# Substitutions in a minibinder against a Mor family protein

The target is a Mor transcription activator family protein from Azonexus.

Target sequence: MPDLFADQSMMEPLWRQLPGGMHPTLVEMAEHMYLHLVADQAAAALGHDHLAQIVIGQVDRVAAACGGSSFYLPRGILSRLSERDRQIAARFNGRNKRELAREYDLTEMRIDQIVAAVRLADFQRRQGKLDLPD

Starting binder sequence: MEEKEVAYNLLKRTFITFLALIKKQKEGKNSPSLFKYLKLSEEEEKEIEEKIKEILEKAKNLEEALDFAMEIVKEEFLKNN

The two are predicted to dock like this:
Amino acid sequence: MPDLFADQSMMEPLWRQLPGGMHPTLVEMAEHMYLHLVADQAAAALGHDHLAQIVIGQVDRVAAACGGSSFYLPRGILSRLSERDRQIAARFNGRNKRELAREYDLTEMRIDQIVAAVRLADFQRRQGKLDLPD
Amino acid sequence: MEEKEVAYNLLKRTFITFLALIKKQKEGKNSPSLFKYLKLSEEEEKEIEEKIKEILEKAKNLEEALDFAMEIVKEEFLKNN
């Protein structure tokens, strides 16, 4: 691995928020983008957690557009959210994971991934409303 | 000013990493880390800067700028596949 990440405290806001099971190449994309954006004074002023969320969202958009066998990437975790996935996230209350997993014929780990993906997608919609002043 | 600078940097990193993915994909499944492909040629740098300039002239907010960038990414992806 490149030594870019020797200081774990610098990268912690990104690593803490990465979805579980994210493809290593997508992680590398996110790491490169975050590292260069957090070093920029204007971007860092948005807050490190907020910037990490923006970066993860942009990586998901690229994965959605370009994923599959051609890039040896999964299609983006966040980009193919179904109505089922939104229903699962809406019903999730922190105590019913096993019930949801059984009802939708999924693993508990998959339920966690779906809930995280829907919540991140909702956050991205709010982030995309930042204005570009003249 | 800061919001335009943030958009510029995000767009630039999007295009740089996308081009690196293209280069990595051309070397196949056993290609090295994405980081090996991040250096731009002078021609690539100029092309990316022109695309960013065009996006920022017409986009009204960050969401729209990212949408325009994704149209370019999709177009370039089709050219390489």

Every structure and outcome here comes from computational prediction and has no experimental confirmation.

## The binder's loops and flanking helices

Taken on its own, changing the binder's asparagine 61 to phenylalanine appears to strongly disfavor predicted binding. This loop residue grazes target Leu130 and Leu132, and the ring makes similarly faint contact with target Gly128, Lys129 and Leu130. Binder Leu10 also loses target Gln58, but these small differences hardly explain so large an effect.

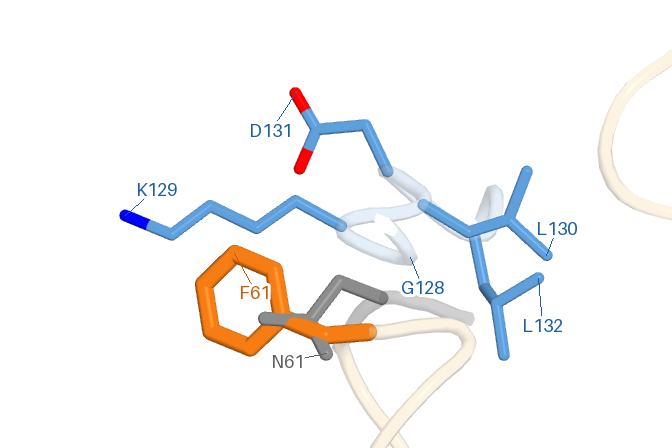
Asparagine 61 to phenylalanine beside target residues Gly128 to Leu132, with the old side chain gray, the new one orange and the target's residues blue. These views use one predicted model apiece and draw its polar contacts as dashes; the discussion ignores those that don't recur across predictions.

Changing glutamate 3 to alanine, phenylalanine 18 to methionine, asparagine 61 to serine and phenylalanine 77 to proline is predicted to weaken binding greatly. The variant has no reliable placement on the target. Both phenylalanines originally lie against target Cys66, and proline may disrupt helix 3, though no single substitution can be blamed.

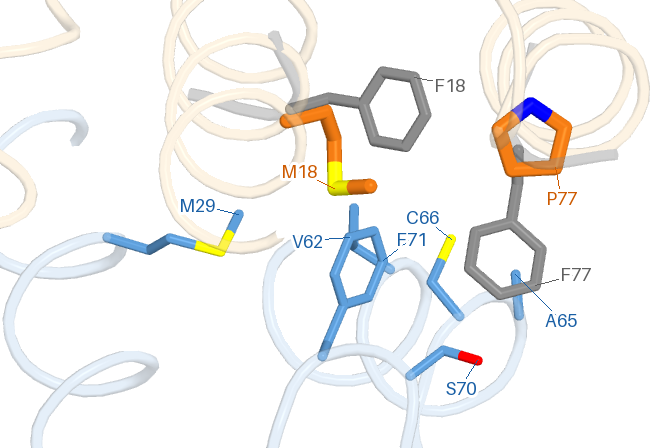
Phenylalanine 18 to methionine and phenylalanine 77 to proline, overlaid on the parent pose near target Val62, Cys66 and Phe71.

Leucine 34 to arginine is likely, relative to the parent sequence (the best so far), very detrimental to binding. The leucine rests on target Glu28 and Met29, and its backbone hydrogen-bonds to Glu28. Arginine might seem a natural partner for that acid, yet no dependable pose emerges, suggesting that nonpolar packing matters more here.

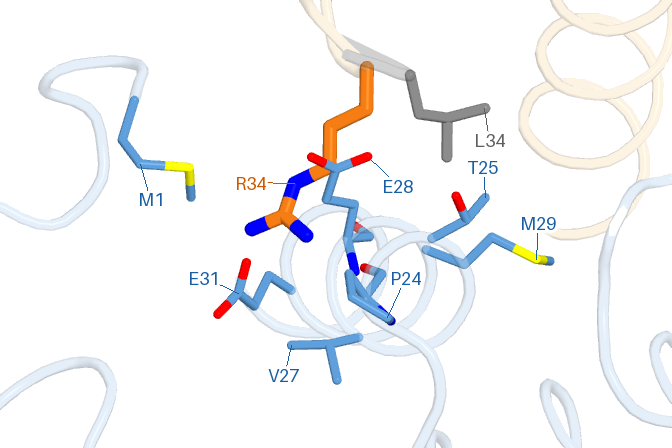
Leucine 34 to arginine, overlaid on the parent pose near target Thr25, Glu28 and Met29.

Together, glutamate 2 to serine, leucine 11 to alanine, arginine 13 to lysine and glutamine 25 to tyrosine sharply weaken predicted binding. In the parent, Arg13 hydrogen-bonds to target His32, and Gln25 to the backbone of target Ser70. Either bond could be at stake, but the variant's placement is too uncertain to tell.

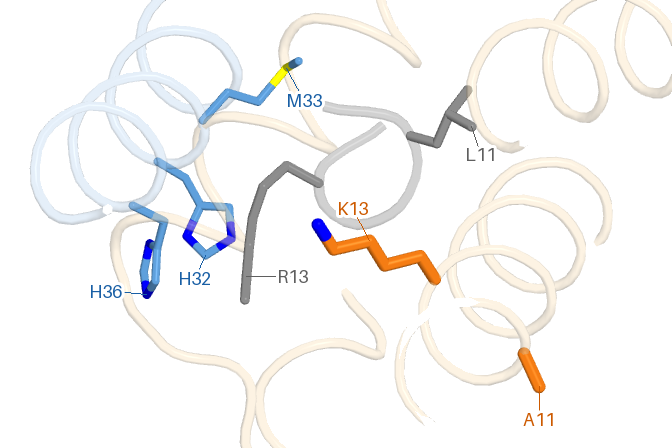
Arginine 13 to lysine and leucine 11 to alanine, overlaid on the parent pose with target His32, Met33 and His36.

Between the parent and a variant with glutamate 2 to alanine, lysine 29 to arginine, glutamate 63 to asparagine and phenylalanine 77 to leucine, neither is the better predicted binder. Positions 2 and 63 lose their contacts, and Arg29 only brushes target Tyr72. Leu77 keeps target Cys66 and Phe71 and adds Ala65, so a ring seems unnecessary there. The starting sequence remains the parent.

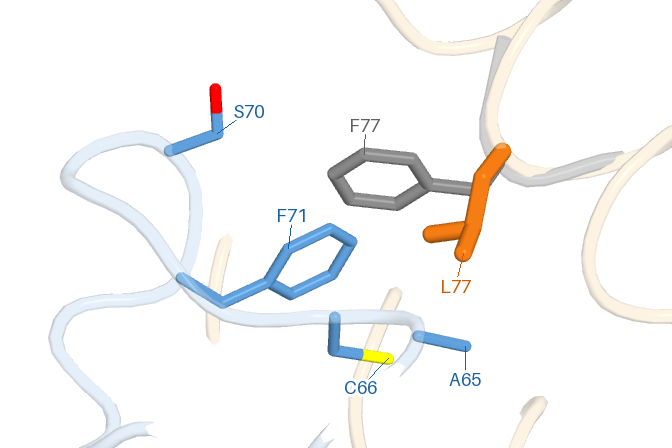
Phenylalanine 77 to leucine beside target Ala65, Cys66, Ser70 and Phe71.

## Helix 1 and the loop at target Glu28

With leucine 10 changed to isoleucine, the binder is expected to outbind the parent. This helix 1 residue trades target Ile54 and Gln58 for Leu37, which binder Arg13 also reaches as the pose shifts. Some other helix 1 contacts disappear, so the gain may reflect better seating of the branched side chain. Ile10 is carried forward.

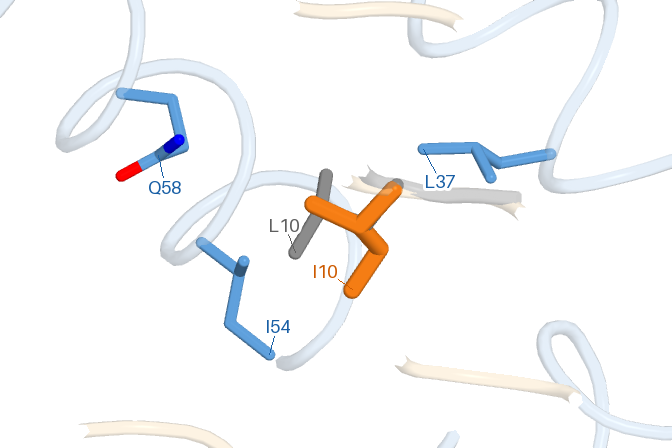
Leucine 10 to isoleucine near target Leu37, Ile54 and Gln58, with the old binder overlaid on the new pose.

Taken as a set, asparagine 9 to glycine, serine 31 to proline, methionine 70 to alanine and asparagine 80 to lysine appear neutral for predicted binding. Position 9 gives up its hydrogen bond to target Asp40, while Ala70 still meets target Arg61 and Val62. Positions 31 and 80 make no lasting contact. New helix 1 packing in a shifted pose may offset the losses, and the parent is kept.

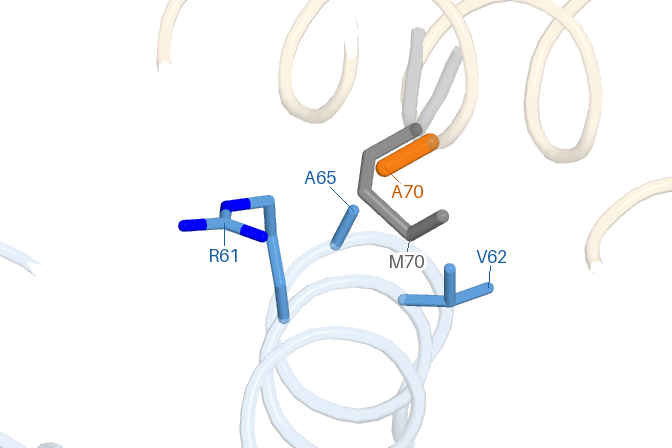
Methionine 70 to alanine near target Arg61, Val62 and Ala65, with the old binder overlaid on the new pose.

Leucine 34 to phenylalanine is predicted to weaken binding greatly. The ring retains the packing against target Glu28 and Met29, and the backbone hydrogen bond survives. The contacts do not explain the result, but hydrophobicity alone seems insufficient.

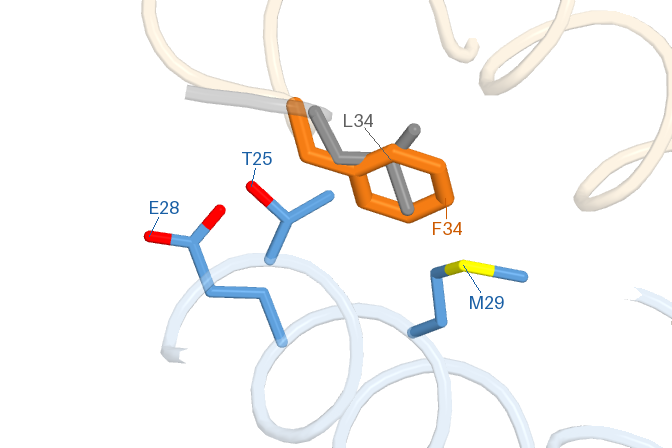
Leucine 34 to phenylalanine near target Thr25, Glu28 and Met29, with the old binder overlaid on the new pose.

Leucine 34 to serine is likely, relative to the parent, very detrimental to binding. No trustworthy pose is found. A small polar side chain presumably cannot cover target Met29 as leucine does.

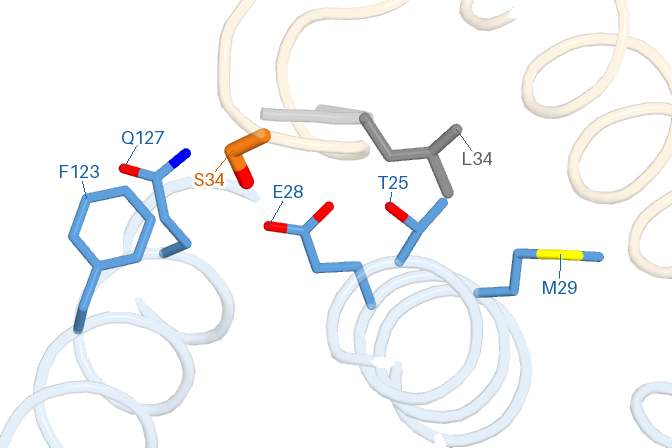
Leucine 34 to serine, overlaid on the parent pose near target Thr25, Glu28 and Met29.

## Packing along helices 1 and 3

Combining valine 6 to isoleucine, glutamine 25 to aspartate, phenylalanine 35 to glutamate and leucine 62 to glutamine sharply weakens predicted binding. Ile6 adds target Leu46 and Asp25 stays against target Phe71, but Gln62 loses a faint contact and Glu35 no longer lies on target Glu28. Repulsion between those glutamates is one possible cause among several.

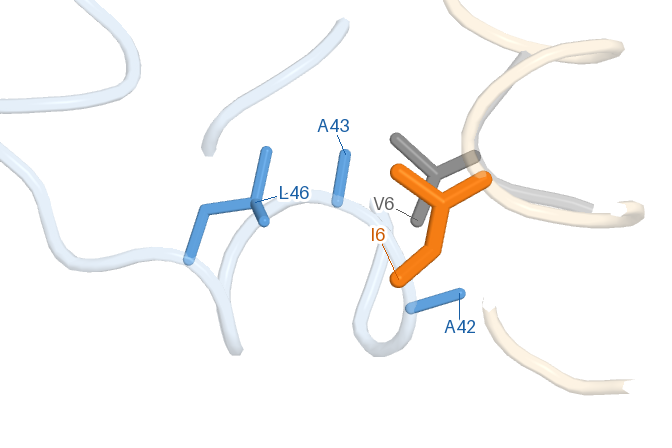
Valine 6 to isoleucine beside target Ala42, Ala43 and Leu46.

Of the parent and the leucine 62 to tyrosine variant, the better predicted binder is the parent. At this helix 3 position, leucine skims target Ile54, and tyrosine skims Ile54 and Gln58. Binder Leu66 moves from target Gln58 to Arg61, so the larger ring may disturb its neighbors while adding little itself.

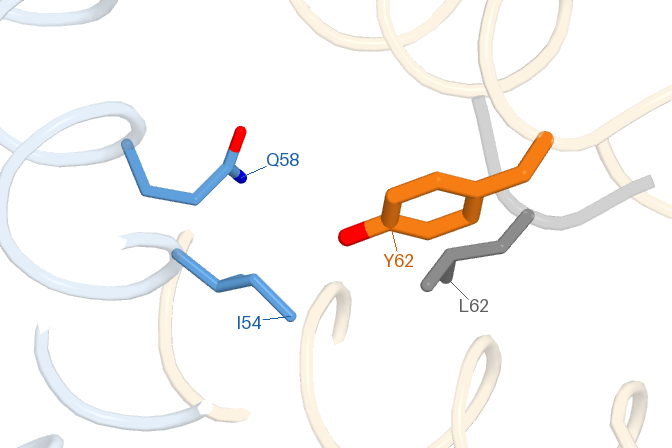
Leucine 62 to tyrosine beside target Ile54 and Gln58.

With leucine 21 changed to tryptophan, the binder is expected to fall far below the parent. This helix 1 residue leaves target Phe71 for Met29 and Cys66. Those are plausible partners for an indole, so the contacts give no clear explanation, although its bulk may fit poorly.

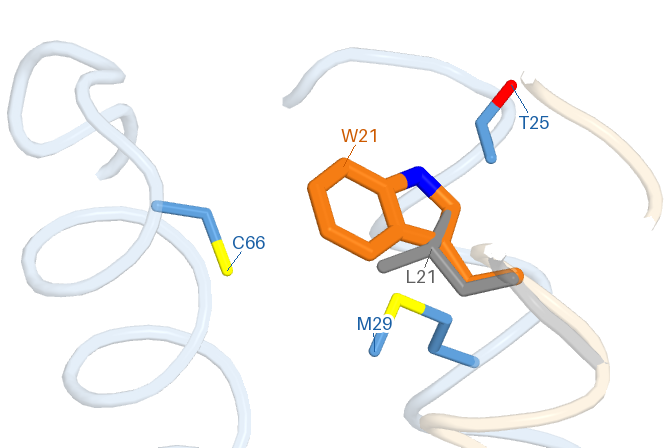
Leucine 21 to tryptophan near target Thr25, Met29 and Cys66, with the old binder overlaid on the new pose.

Taken on its own, methionine 70 to isoleucine appears to favor predicted binding. Both side chains rest on target Arg61 and Val62. Binder Val73 now reaches target Val62, and Val6 and Ile10 reach target Leu46 and Ile54, although Leu21 loses target Phe71. The less flexible isoleucine may settle both helices against this nonpolar surface. Ile70 joins Ile10 in the parent sequence.

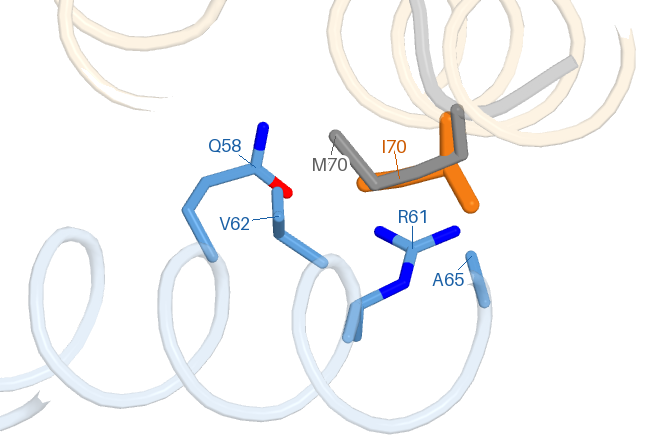
Methionine 70 to isoleucine beside target Gln58, Arg61, Val62 and Ala65.

Changing asparagine 9 to tyrosine, glycine 28 to lysine, isoleucine 70 to valine and phenylalanine 77 to tryptophan is predicted to weaken binding. Val70 keeps its partners and Lys28 has none. In the shifted pose, Tyr9 replaces the hydrogen bond to target Asp40 with packing, and Trp77 loses target Cys66. Their separate costs cannot be resolved.

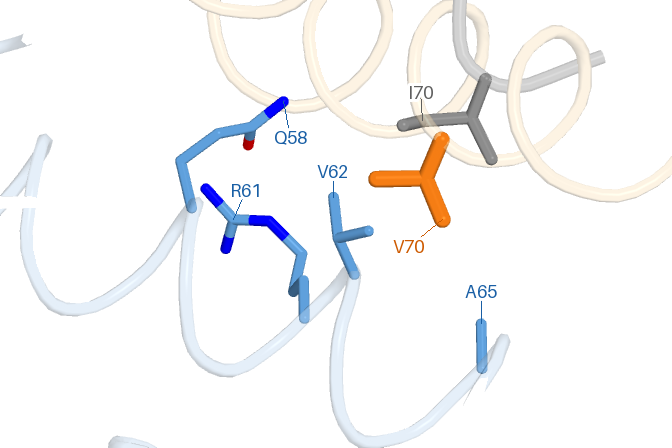
Isoleucine 70 to valine beside target Gln58, Arg61, Val62 and Ala65.

## The surface around target Met29, His32 and Cys66

Leucine 34 to asparagine is likely, relative to the parent, very detrimental to binding. Leucine here covers target Thr25, Glu28 and Met29, whereas asparagine only grazes Glu28 and loses the backbone hydrogen bond as the pose shifts. Considered with arginine, phenylalanine and serine, this suggests that the site needs both leucine's shape and its nonpolar character.

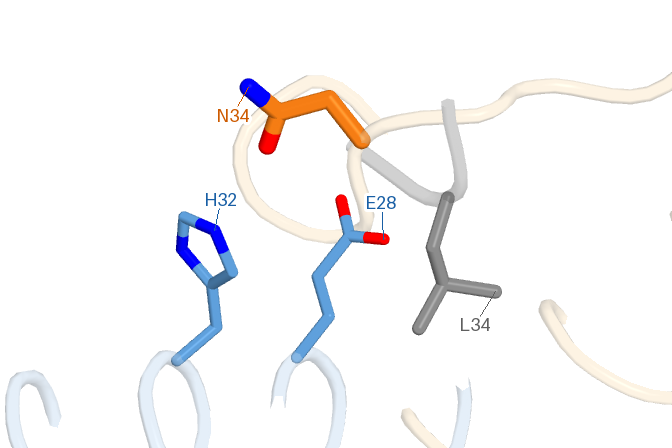
Leucine 34 to asparagine near target Glu28 and His32, with the old binder overlaid on the new pose.

Threonine 17 to tyrosine weakens predicted binding. The ring keeps target Met29 and His32 and adds Met33, but binder Leu38 loses target His32 and Val73 loses target Val62. A large residue in the middle of helix 1 may displace other useful packing.

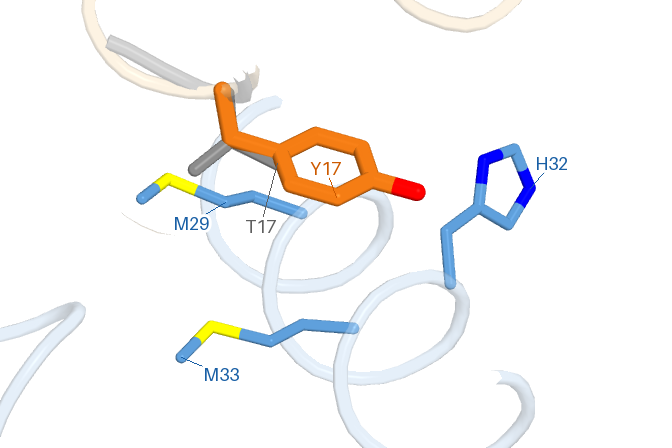
Threonine 17 to tyrosine beside target Met29, His32 and Met33.

Between the parent and a variant with asparagine 9 to alanine, leucine 11 to isoleucine, arginine 13 to glutamate and leucine 38 to phenylalanine, the better predicted binder is the variant. Despite the charge reversal, Glu13 still hydrogen-bonds to target His32 and lies along Met33, His36 and Leu37, though the bond to His36 goes. Phe38 takes over the contact with His32, where a ring could pack well. Ala9 gives up the bond to target Asp40, and Ile11 has no persistent target contact. Binder Glu5 is also no longer close to Asp40, perhaps easing repulsion. The credit cannot be divided, and all four substitutions are carried forward.

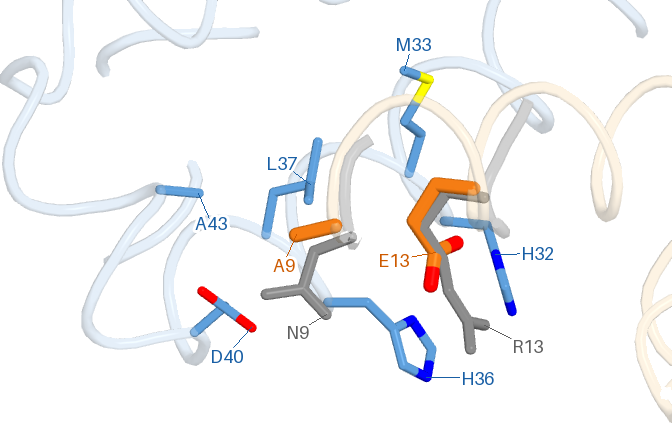
Arginine 13 to glutamate and asparagine 9 to alanine beside target His32, Met33, His36, Leu37, Asp40 and Ala43.

With isoleucine 10 changed to glutamate, threonine 17 to glutamate, phenylalanine 18 to tryptophan and phenylalanine 38 to aspartate, the binder is expected to fall far below the parent. It has no credible pose. The original residues cover target Leu37, Ile54, Met29, Val62, Cys66 and His32. Burying acids on this largely nonpolar surface is probably costly, and the tryptophan may contribute too.

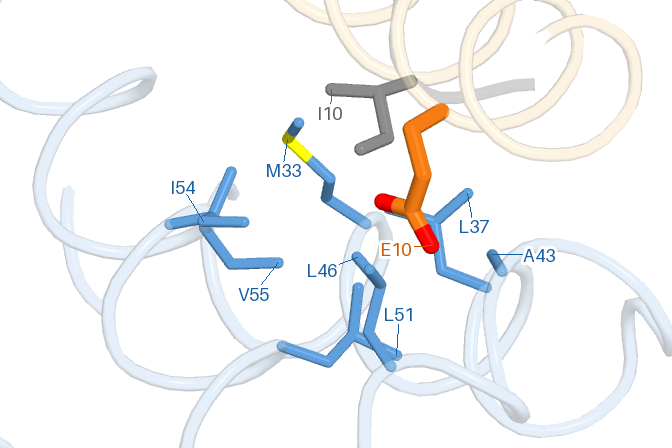
Isoleucine 10 to glutamate, overlaid on the parent pose near target Met33, Leu37, Leu46 and Ile54.

Taken on its own, phenylalanine 77 to histidine appears neutral for predicted binding. Either ring meets target Cys66, suggesting some tolerance at this end of helix 3. Binder Glu13 loses its hydrogen bond to target His32 without evident cost. The parent is kept.

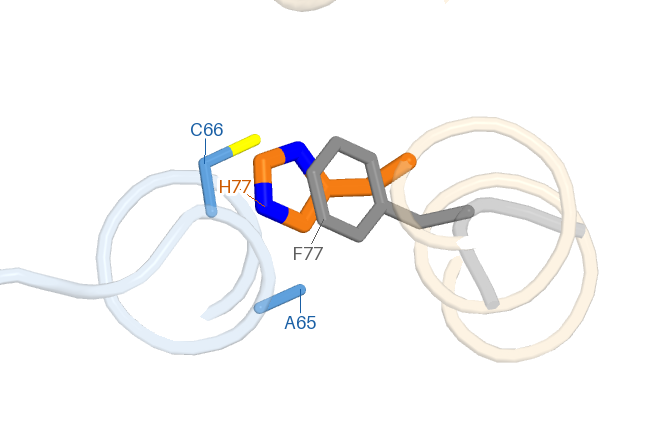
Phenylalanine 77 to histidine beside target Ala65 and Cys66.

## What the target asks of a binder

The best design carries Ala9, Ile10, Ile11, Glu13, Phe38 and Ile70. It has a confidently modelled interface and is predicted to bind far better than the starting design.

Final binder sequence: MEEKEVAYAIIKETFITFLALIKKQKEGKNSPSLFKYFKLSEEEEKEIEEKIKEILEKAKNLEEALDFAIEIVKEEFLKNN

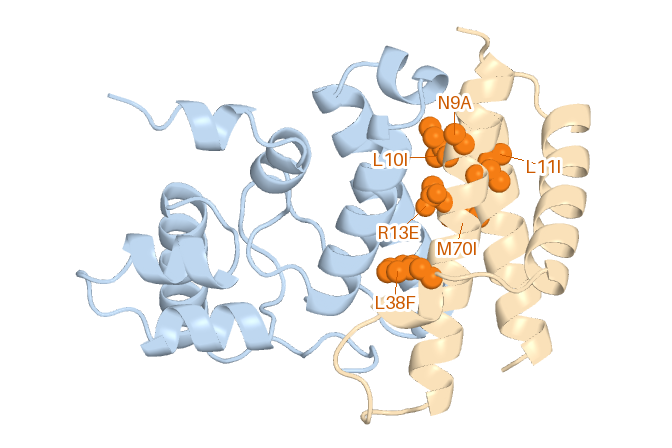
The final complex, with the target pale blue, the binder pale orange and side chains that differ from the start as orange spheres.

The predictions favor closely fitted, mostly nonpolar side chains. In helix 1, Val6 covers target Ala42, Ala43 and Leu46, and Ile10 covers Leu37 and Ile54. Binder Thr17, Phe18 and Leu21 span target Met29, Val62 and Cys66. In helix 3, Ile70 lies on target Gln58 and Arg61. Positions 10 and 70 give the only isolated gains, both with isoleucine. In the loop, the predictions favor leucine at position 34 over every alternative tried.

Polar contacts accompany this packing. Binder Ser33 and the backbone at positions 34 and 35 hydrogen-bond to target Glu28, Thr14 bonds to target Gln58, and Asp67 forms a salt bridge with target Arg61. Binder Glu13 and Phe38 meet target His32, though they are favored only as part of a group. The bond from position 9 to target Asp40 seems dispensable, and position 77 accepts histidine or, in combination, leucine.

The predictions argue against large aromatic residues at binder positions 17, 21, 34, 61 and 62, against polar or charged residues at 34 and, less certainly, against acids on the nonpolar face. They favor good fit over added bulk, even when the larger side chain touches more of the target.